# A minibinder against a cell division protein

The binder covers a mostly helical patch of its target, a cell division protein, where aromatic and charged side chains lie beside exposed backbone.

Target sequence: MTTDDIENYFGSTEKVAEFFGITSEAVYQWRNRTGRLIPKGRAAEAAYRTGGKLVFHPDLYEKRSEASVKLKPQEKGVNRG

Starting binder, 71 residues: SIRRLVEEYLEKHPNSPDVSMAVAVSEVYEMVRSGKISKENLIYFIKILKEDEVSPEFRDLLDRVIEEVKQ

A model of the two together, with the target as the first chain:
């Protein structure tokens, strides 16, 4: 779950911050994480608290061996369909 | 009880950034009690929370909840 995904669901960074009881600055800082992913625990929390309307994808937080061949974390020619 | 463990945490650490996660633990536990999900789902959720960098106080809460679930 990326920062963009959850911000789109709640409508704003401020609403995401209110949902978690944290600061908007803390939510902004998630954009600096690998893949712009929100913290794994926060993603799981959101999935439970929204009754599954937000879906928890734990495999997004695991590095696969083929991902290590990238010089930078960027999507290149891999179909994740 | 798990509800009491969470309530004690909230009383001692009301301004912690981990408060919503603590409340979520209680909410997921209620889903287990009502039969909506299995207790293994609560254990999995707690394991996910422990993978993040969390406060020692919250980590202690999570460990206590796991022990209570196993009883």
């Amino acid at each position: 779950m990326t920062t963009d995904d959850i911000e789109n669901y709640f409508g704003s960074t401020e609403k995401v911050a209110e949902f978690f009881g944290i600061t908007s600055e803390a939510v902004y800082q998630w954009r600096n994480r690998t893949g712009r992913l929100i913290p794994k625990g926060r993603a799981a929390e959101a999935a439970y608290r929204t009754g599954g309307k937000l879906v928890f994808h734990p495999d997004l937080y695991e590095k696969r061996s083929e991902a290590s061949v990238k010089l930078k974390p960027q999507e290149k020619g891999v179909n994740r369909g | 009880s798990i509800r009491r463990l969470v309530e004690e945490y909230l009383e001692k650490h009301p301004n912690s950034p981990d408060v919503s996660m603590a409340v979520a633990v209680s909410e997921v536990y209620e889903m287990v009690r009502s039969g909506k999900i299995s207790k293994e789902n609560l254990i999995y959720f707690i394991k996910i929370l422990k993978e993040d960098e969390v406060s020692p106080e919250f980590r202690d809460l999570l460990d206590r909840v796991i022990e209570e679930v196993k009883q």

The patch takes in the target's F19 to I22, the stretch from P39 to R49, and F56 and P58. The binder meets it mainly through its second and third helices and their adjoining loops. All structures and binding effects here are computed, not measured, and may be mistaken. Each candidate makes substitutions in the working design, the best binder so far, and is compared with it.

## 1. V28M

Binder V28, in the second helix, packs against target Y48. Replacing it with methionine is predicted to improve binding, and V28M enters the working design.

M28 keeps that contact, and binder A24 and E27 now also engage Y48, while binder F45 leaves it and binder Y44 leaves target F56. The longer, flexible side chain may help the second helix settle against the tyrosine.

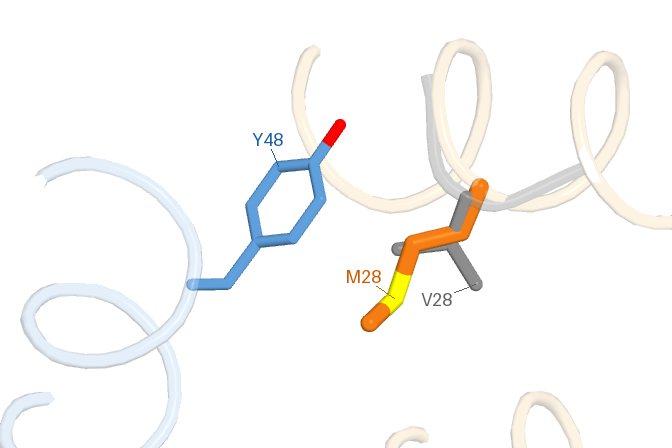
V28M beside target Y48, with the old binder laid onto the new pose, the old side chain gray, the new one orange and target residues blue. Throughout, dashed lines are the polar contacts of just the one model drawn; the text goes by what most predictions agree on, which may be fewer bonds.

## 2. R3K/D18E/M28V

Binder R3 has no steady target contact, D18 grazes target R42, and M28 rests on target Y48. The candidate comes out level in the prediction and is not kept.

The pose shifts: binder A24 and E27 lose Y48, and binder D52 gains a hydrogen bond to the target's R42 backbone. That gain might offset the losses, so methionine's advantage at 28 may depend on context.

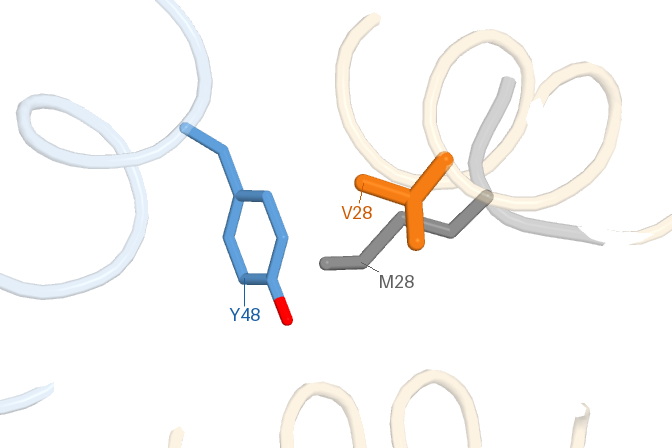
M28V beside target Y48.

## 3. P17E/M28Y/M31L

The backbone of binder P17 hydrogen-bonds to target R42, while M28 and M31 both lie against target Y48. Together the substitutions are expected to reduce affinity, so the working design stands.

E17 retains the backbone bond and adds packing on target I22, and Y28 and L31 still meet Y48. These contacts do not explain the decline, though removing proline may loosen the loop.

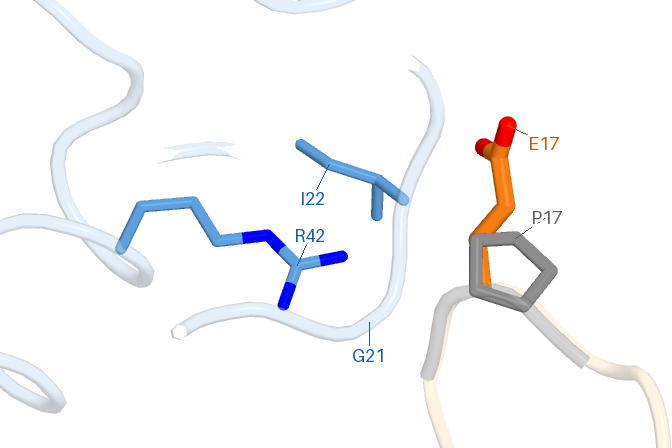
P17E with target G21, I22 and R42.

## 4. N41Q/D60S

Neither binder N41, in the third helix, nor D60, in the fourth, steadily touches the target. Predicted binding is essentially unchanged, and the pair is set aside.

Q41 and S60 also stay clear, which is probably why these polar exchanges matter little.

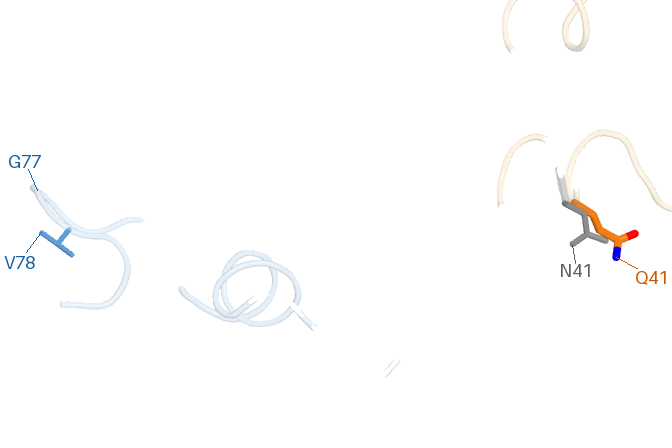
N41Q with target G77 and V78.

## 5. L49N/D52W

Binder L49 packs on target G41. Just beyond the third helix, D52 lies against target P39 and hydrogen-bonds to the backbone of K40 and G41. This candidate comes out far behind in the prediction and is dropped.

It has no reliable pose from which to read contacts. Tryptophan cannot accept backbone hydrogen bonds as aspartate does and may crowd the site, while asparagine removes hydrophobic cover from the glycine. Either could be responsible.

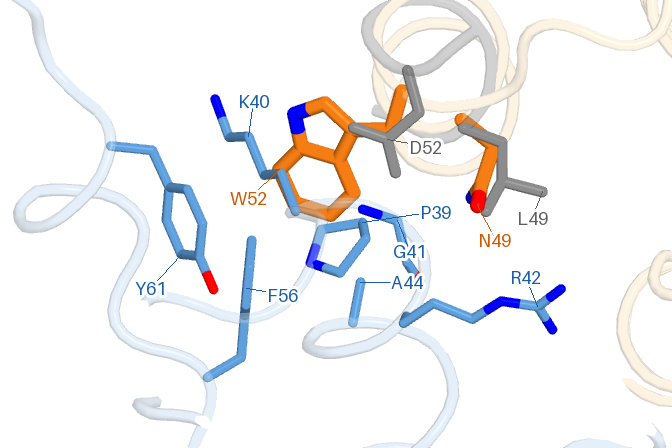
L49N/D52W laid onto the earlier design's pose, with target P39, K40, G41, R42, A44, F56 and Y61.

## 6. E27Q/M28R/E51N

Binder E27 hydrogen-bonds to target Y48, M28 packs on the same residue, and E51 forms a salt bridge with target K40. The combination is predicted to impair binding severely and is discarded.

The complex cannot be modelled with confidence. Plausibly, removing two acids and adding an arginine suits this lysine- and arginine-bearing surface poorly, but the individual effects cannot be separated.

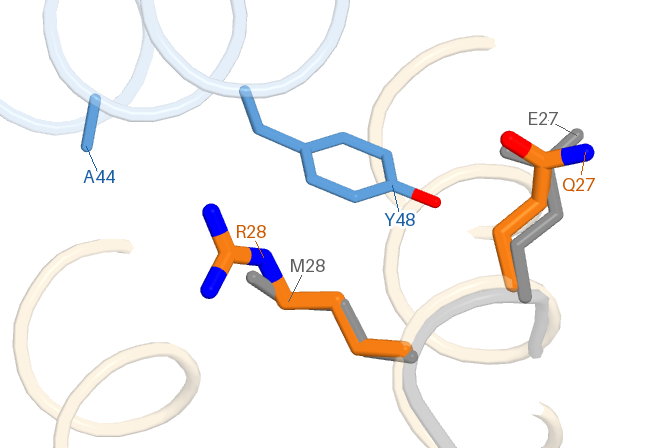
E27Q/M28R laid onto the earlier design's pose, with target A44 and Y48.

## 7. A24T/M31R/E53D

Binder A24 and M31 pack against target Y48, and the loop residue E53 makes no lasting contact. The set is expected to enhance affinity, and all three substitutions are carried forward.

T24 still packs on Y48, R31 only brushes it, and D53 stays free. Binder E27 loses its hydrogen bond to the tyrosine. Threonine may fill the space better than alanine, but the contacts show no clear source for the gain.

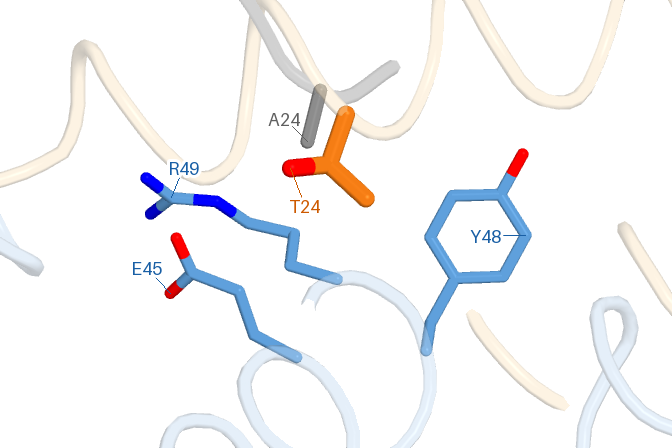
A24T with target E45, Y48 and R49.

## 8. R31E/N41E/E51Q

Binder R31 and N41 lightly touch target Y48 and R80, respectively, and E51 pairs with target K40. The prediction shows no real difference, leaving the working design as it is.

E31 packs on and hydrogen-bonds to Y48, E41 has no steady partner, and binder T24 picks up target E45. Q51 keeps its packing on K40, with a hydrogen bond replacing the salt bridge. A charge at 51 thus seems dispensable, at least alongside these other changes.

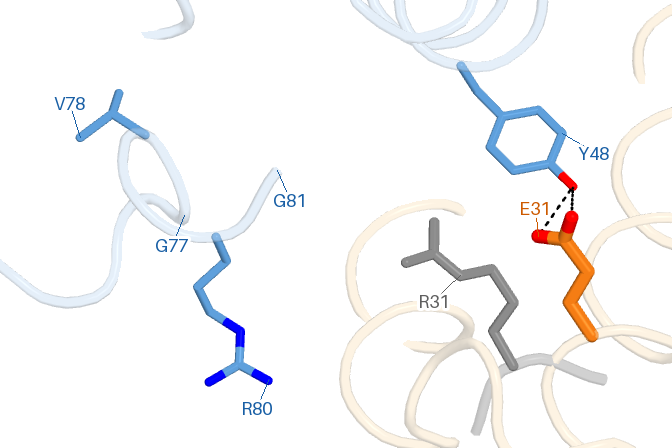
R31E with target Y48, G77, V78, R80 and G81.

## 9. K36E/I48S/E51I

Binder K36 sits in a loop without steady contact. I48 packs on target K40 and F56, and E51 supplies the salt bridge to K40. The candidate falls behind in the prediction and is not adopted.

S48 and I51 both touch K40, but the F56 contact and the salt bridge are gone, and E36 adds no contact. Serine is probably too small and polar to cover the phenylalanine, and isoleucine offers the lysine no polar partner.

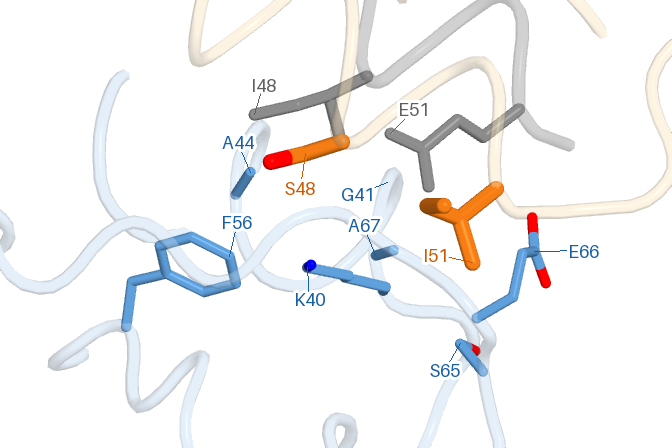
I48S/E51I with target K40, G41, A44, F56, S65, E66 and A67.

## 10. S20M/S38E/F45A

Binder S20 nestles against target F20, hydrogen-bonding to its backbone and to target R42 and E45. Binder F45 covers target A44 and E45, while S38 has no steady contact. These substitutions are expected to reduce affinity sharply and are not retained.

M20 keeps only the packing on F20, neither A45 nor E38 holds a contact, and binder I48 loses target F56. The likely cost is the joint loss of a hydrogen-bond network and a large hydrophobic contact.

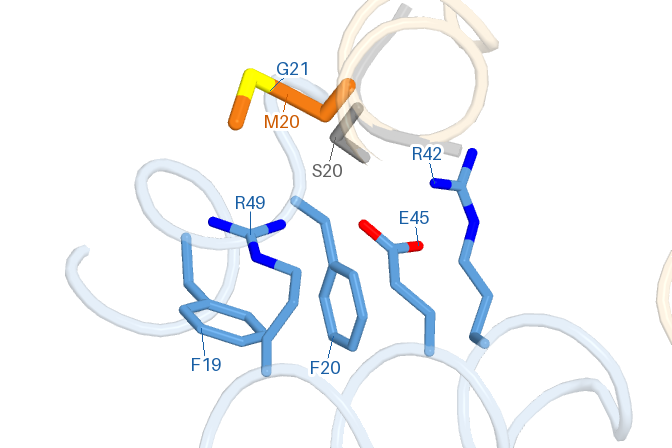
S20M with target F19, F20, G21, R42, E45 and R49.

## 11. K12R

Binder K12, in the first helix, lies away from the interface. Arginine leaves predicted binding about where it was, so lysine stays.

R12 preserves the charge and likewise finds no target partner, consistent with a position that contributes little.

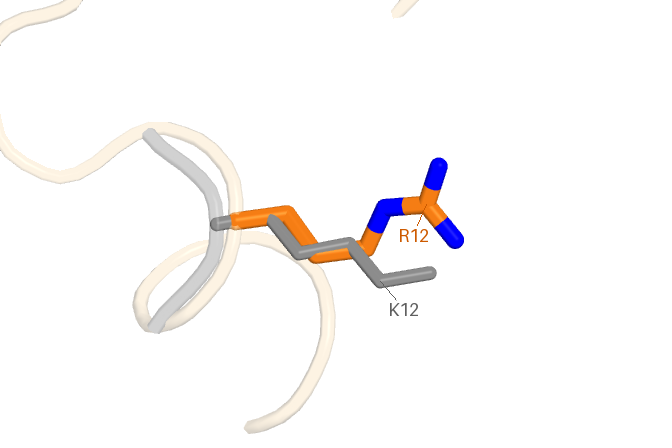
K12R, with no target residue near enough to draw.

## 12. Y29D/K70R

Binder Y29, in the second helix, and K70, in the fourth, have no stable target contacts. The pair comes out ahead in the prediction and joins the working design.

Neither new residue engages the target, although binder Y44 regains its packing on target F56. The benefit is presumably indirect, perhaps through helix packing or overall charge.

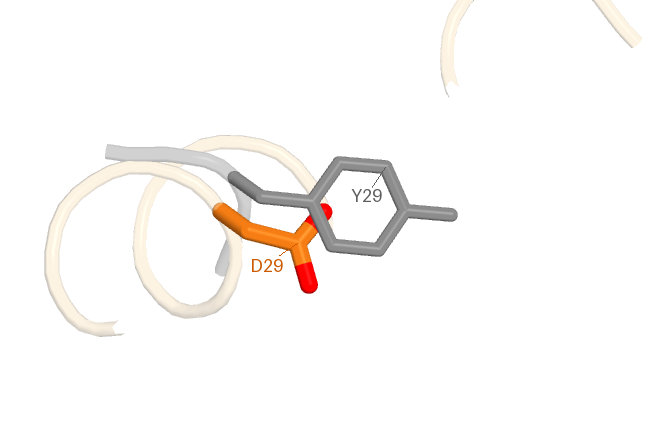
Y29D, with no target residue near enough to draw.

## 13. E27L/L49V

Binder E27 now only skims target Y48, and L49 rests on target G41. Expected affinity holds about steady, and neither substitution is kept.

L27 has no steady contact and the shorter V49 scarcely reaches G41. However, binder M21 gains packing on target G41 and E45, and binder D18 forms a salt bridge with target R42, which may compensate.

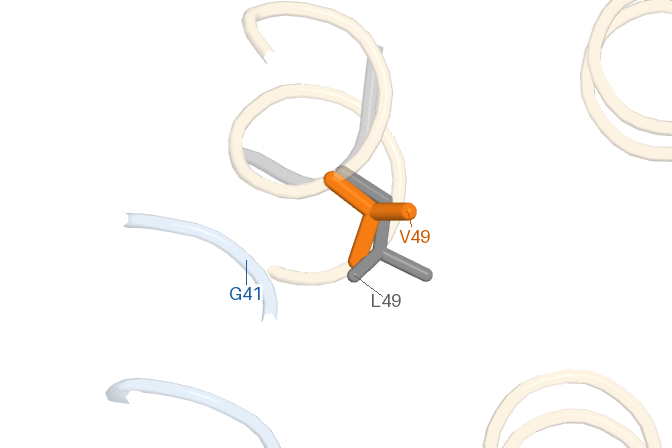
L49V beside target G41.

## 14. R31M/D52N

In the current model, binder R31 hydrogen-bonds to target Y48, and D52 packs on target K40 and bonds to the G41 backbone. The pair is predicted to impair binding, so R31 and D52 remain.

M31 trades the hydrogen bond for packing. N52 still meets K40 and bonds to the backbone of both K40 and G41, but a neutral amide may hold this site more weakly than a carboxylate. The change at 31 could equally explain the decline.

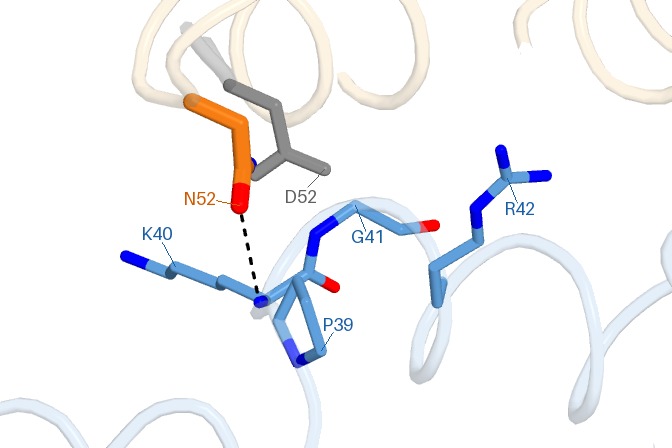
D52N with target P39, K40, G41 and R42.

## 15. S20R/Y44M/D52S

Binder S20 bonds to target F20, R42 and E45, Y44 packs on target F56, and D52 holds target K40 and G41. The prediction puts this candidate far behind, and it is abandoned.

R20 packs on target F20 and G21 and bonds to the E18 and F19 backbone, but loses serine's hydrogen bonds and brings positive charge close to target R49. M44 leaves F56, only grazing target R80, and S52 makes just glancing contact with P39 to G41. Binder D18 gains a salt bridge to target R42 and M21 packs on target E45, apparently too little to offset these losses.

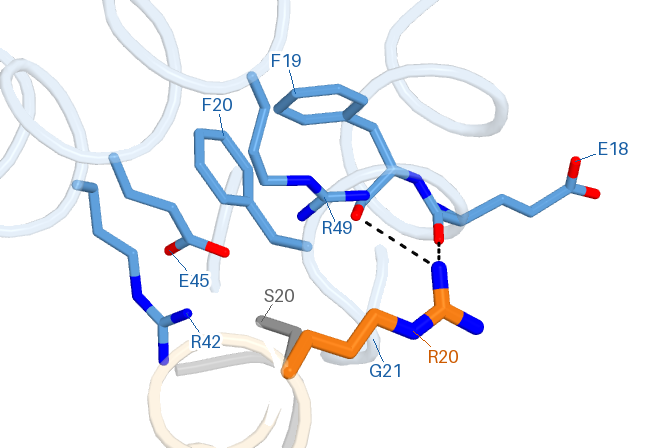
S20R with target E18, F19, F20, G21, R42, E45 and R49.

## 16. D18F/E67A

Binder D18, in the loop before the second helix, brushes target R42, and E67 in the fourth helix has no steady contact. Together the substitutions are expected to enhance affinity, and both are adopted.

F18 also just brushes R42, and A67 stays clear. Binder M21 gains packing on target G41 and D52 bonds to the R42 backbone, while binder Y44 loses target F56. A subtle reseating around G41 may account for the gain.

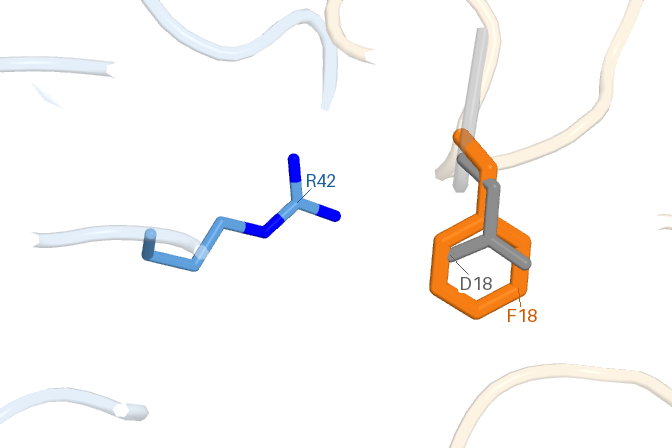
D18F beside target R42.

## The resulting design and what the target wants

Candidate 16 is the best overall, carrying D18F/A24T/V28M/Y29D/M31R/E53D/E67A/K70R. It comes out far ahead of the starting binder in the prediction, with a confidently modelled interface.

Final binder: SIRRLVEEYLEKHPNSPFVSMAVTVSEMDERVRSGKISKENLIYFIKILKEDDVSPEFRDLLDRVIAEVRQ

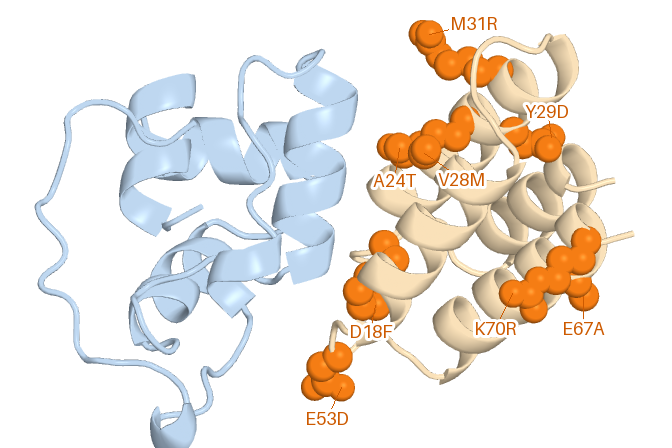
The final complex, with the target pale blue, the binder pale orange and side chains that differ from the start as orange spheres.

The predictions favor small polar side chains at both ends of the interface: serine at binder 20 for target F20 and E45, and aspartate at binder 52 for the target's K40 to R42 backbone. Between them, they favor hydrophobic cover from binder M21 and L49 over target G41, binder F45 over target A44 and E45, and binder I48 over target K40 and F56. Target Y48 suits packing from binder T24 and M28 with a hydrogen-bonding residue at 31, and target K40 suits glutamate or possibly glutamine at binder 51.

Most of these preferences are inferred from grouped substitutions. With that caution, the predictions argue against bulk at binder 20 or 52, removing the charge at 52, shrinking 45 or 48 to alanine or serine, and adding positive charge near target R49.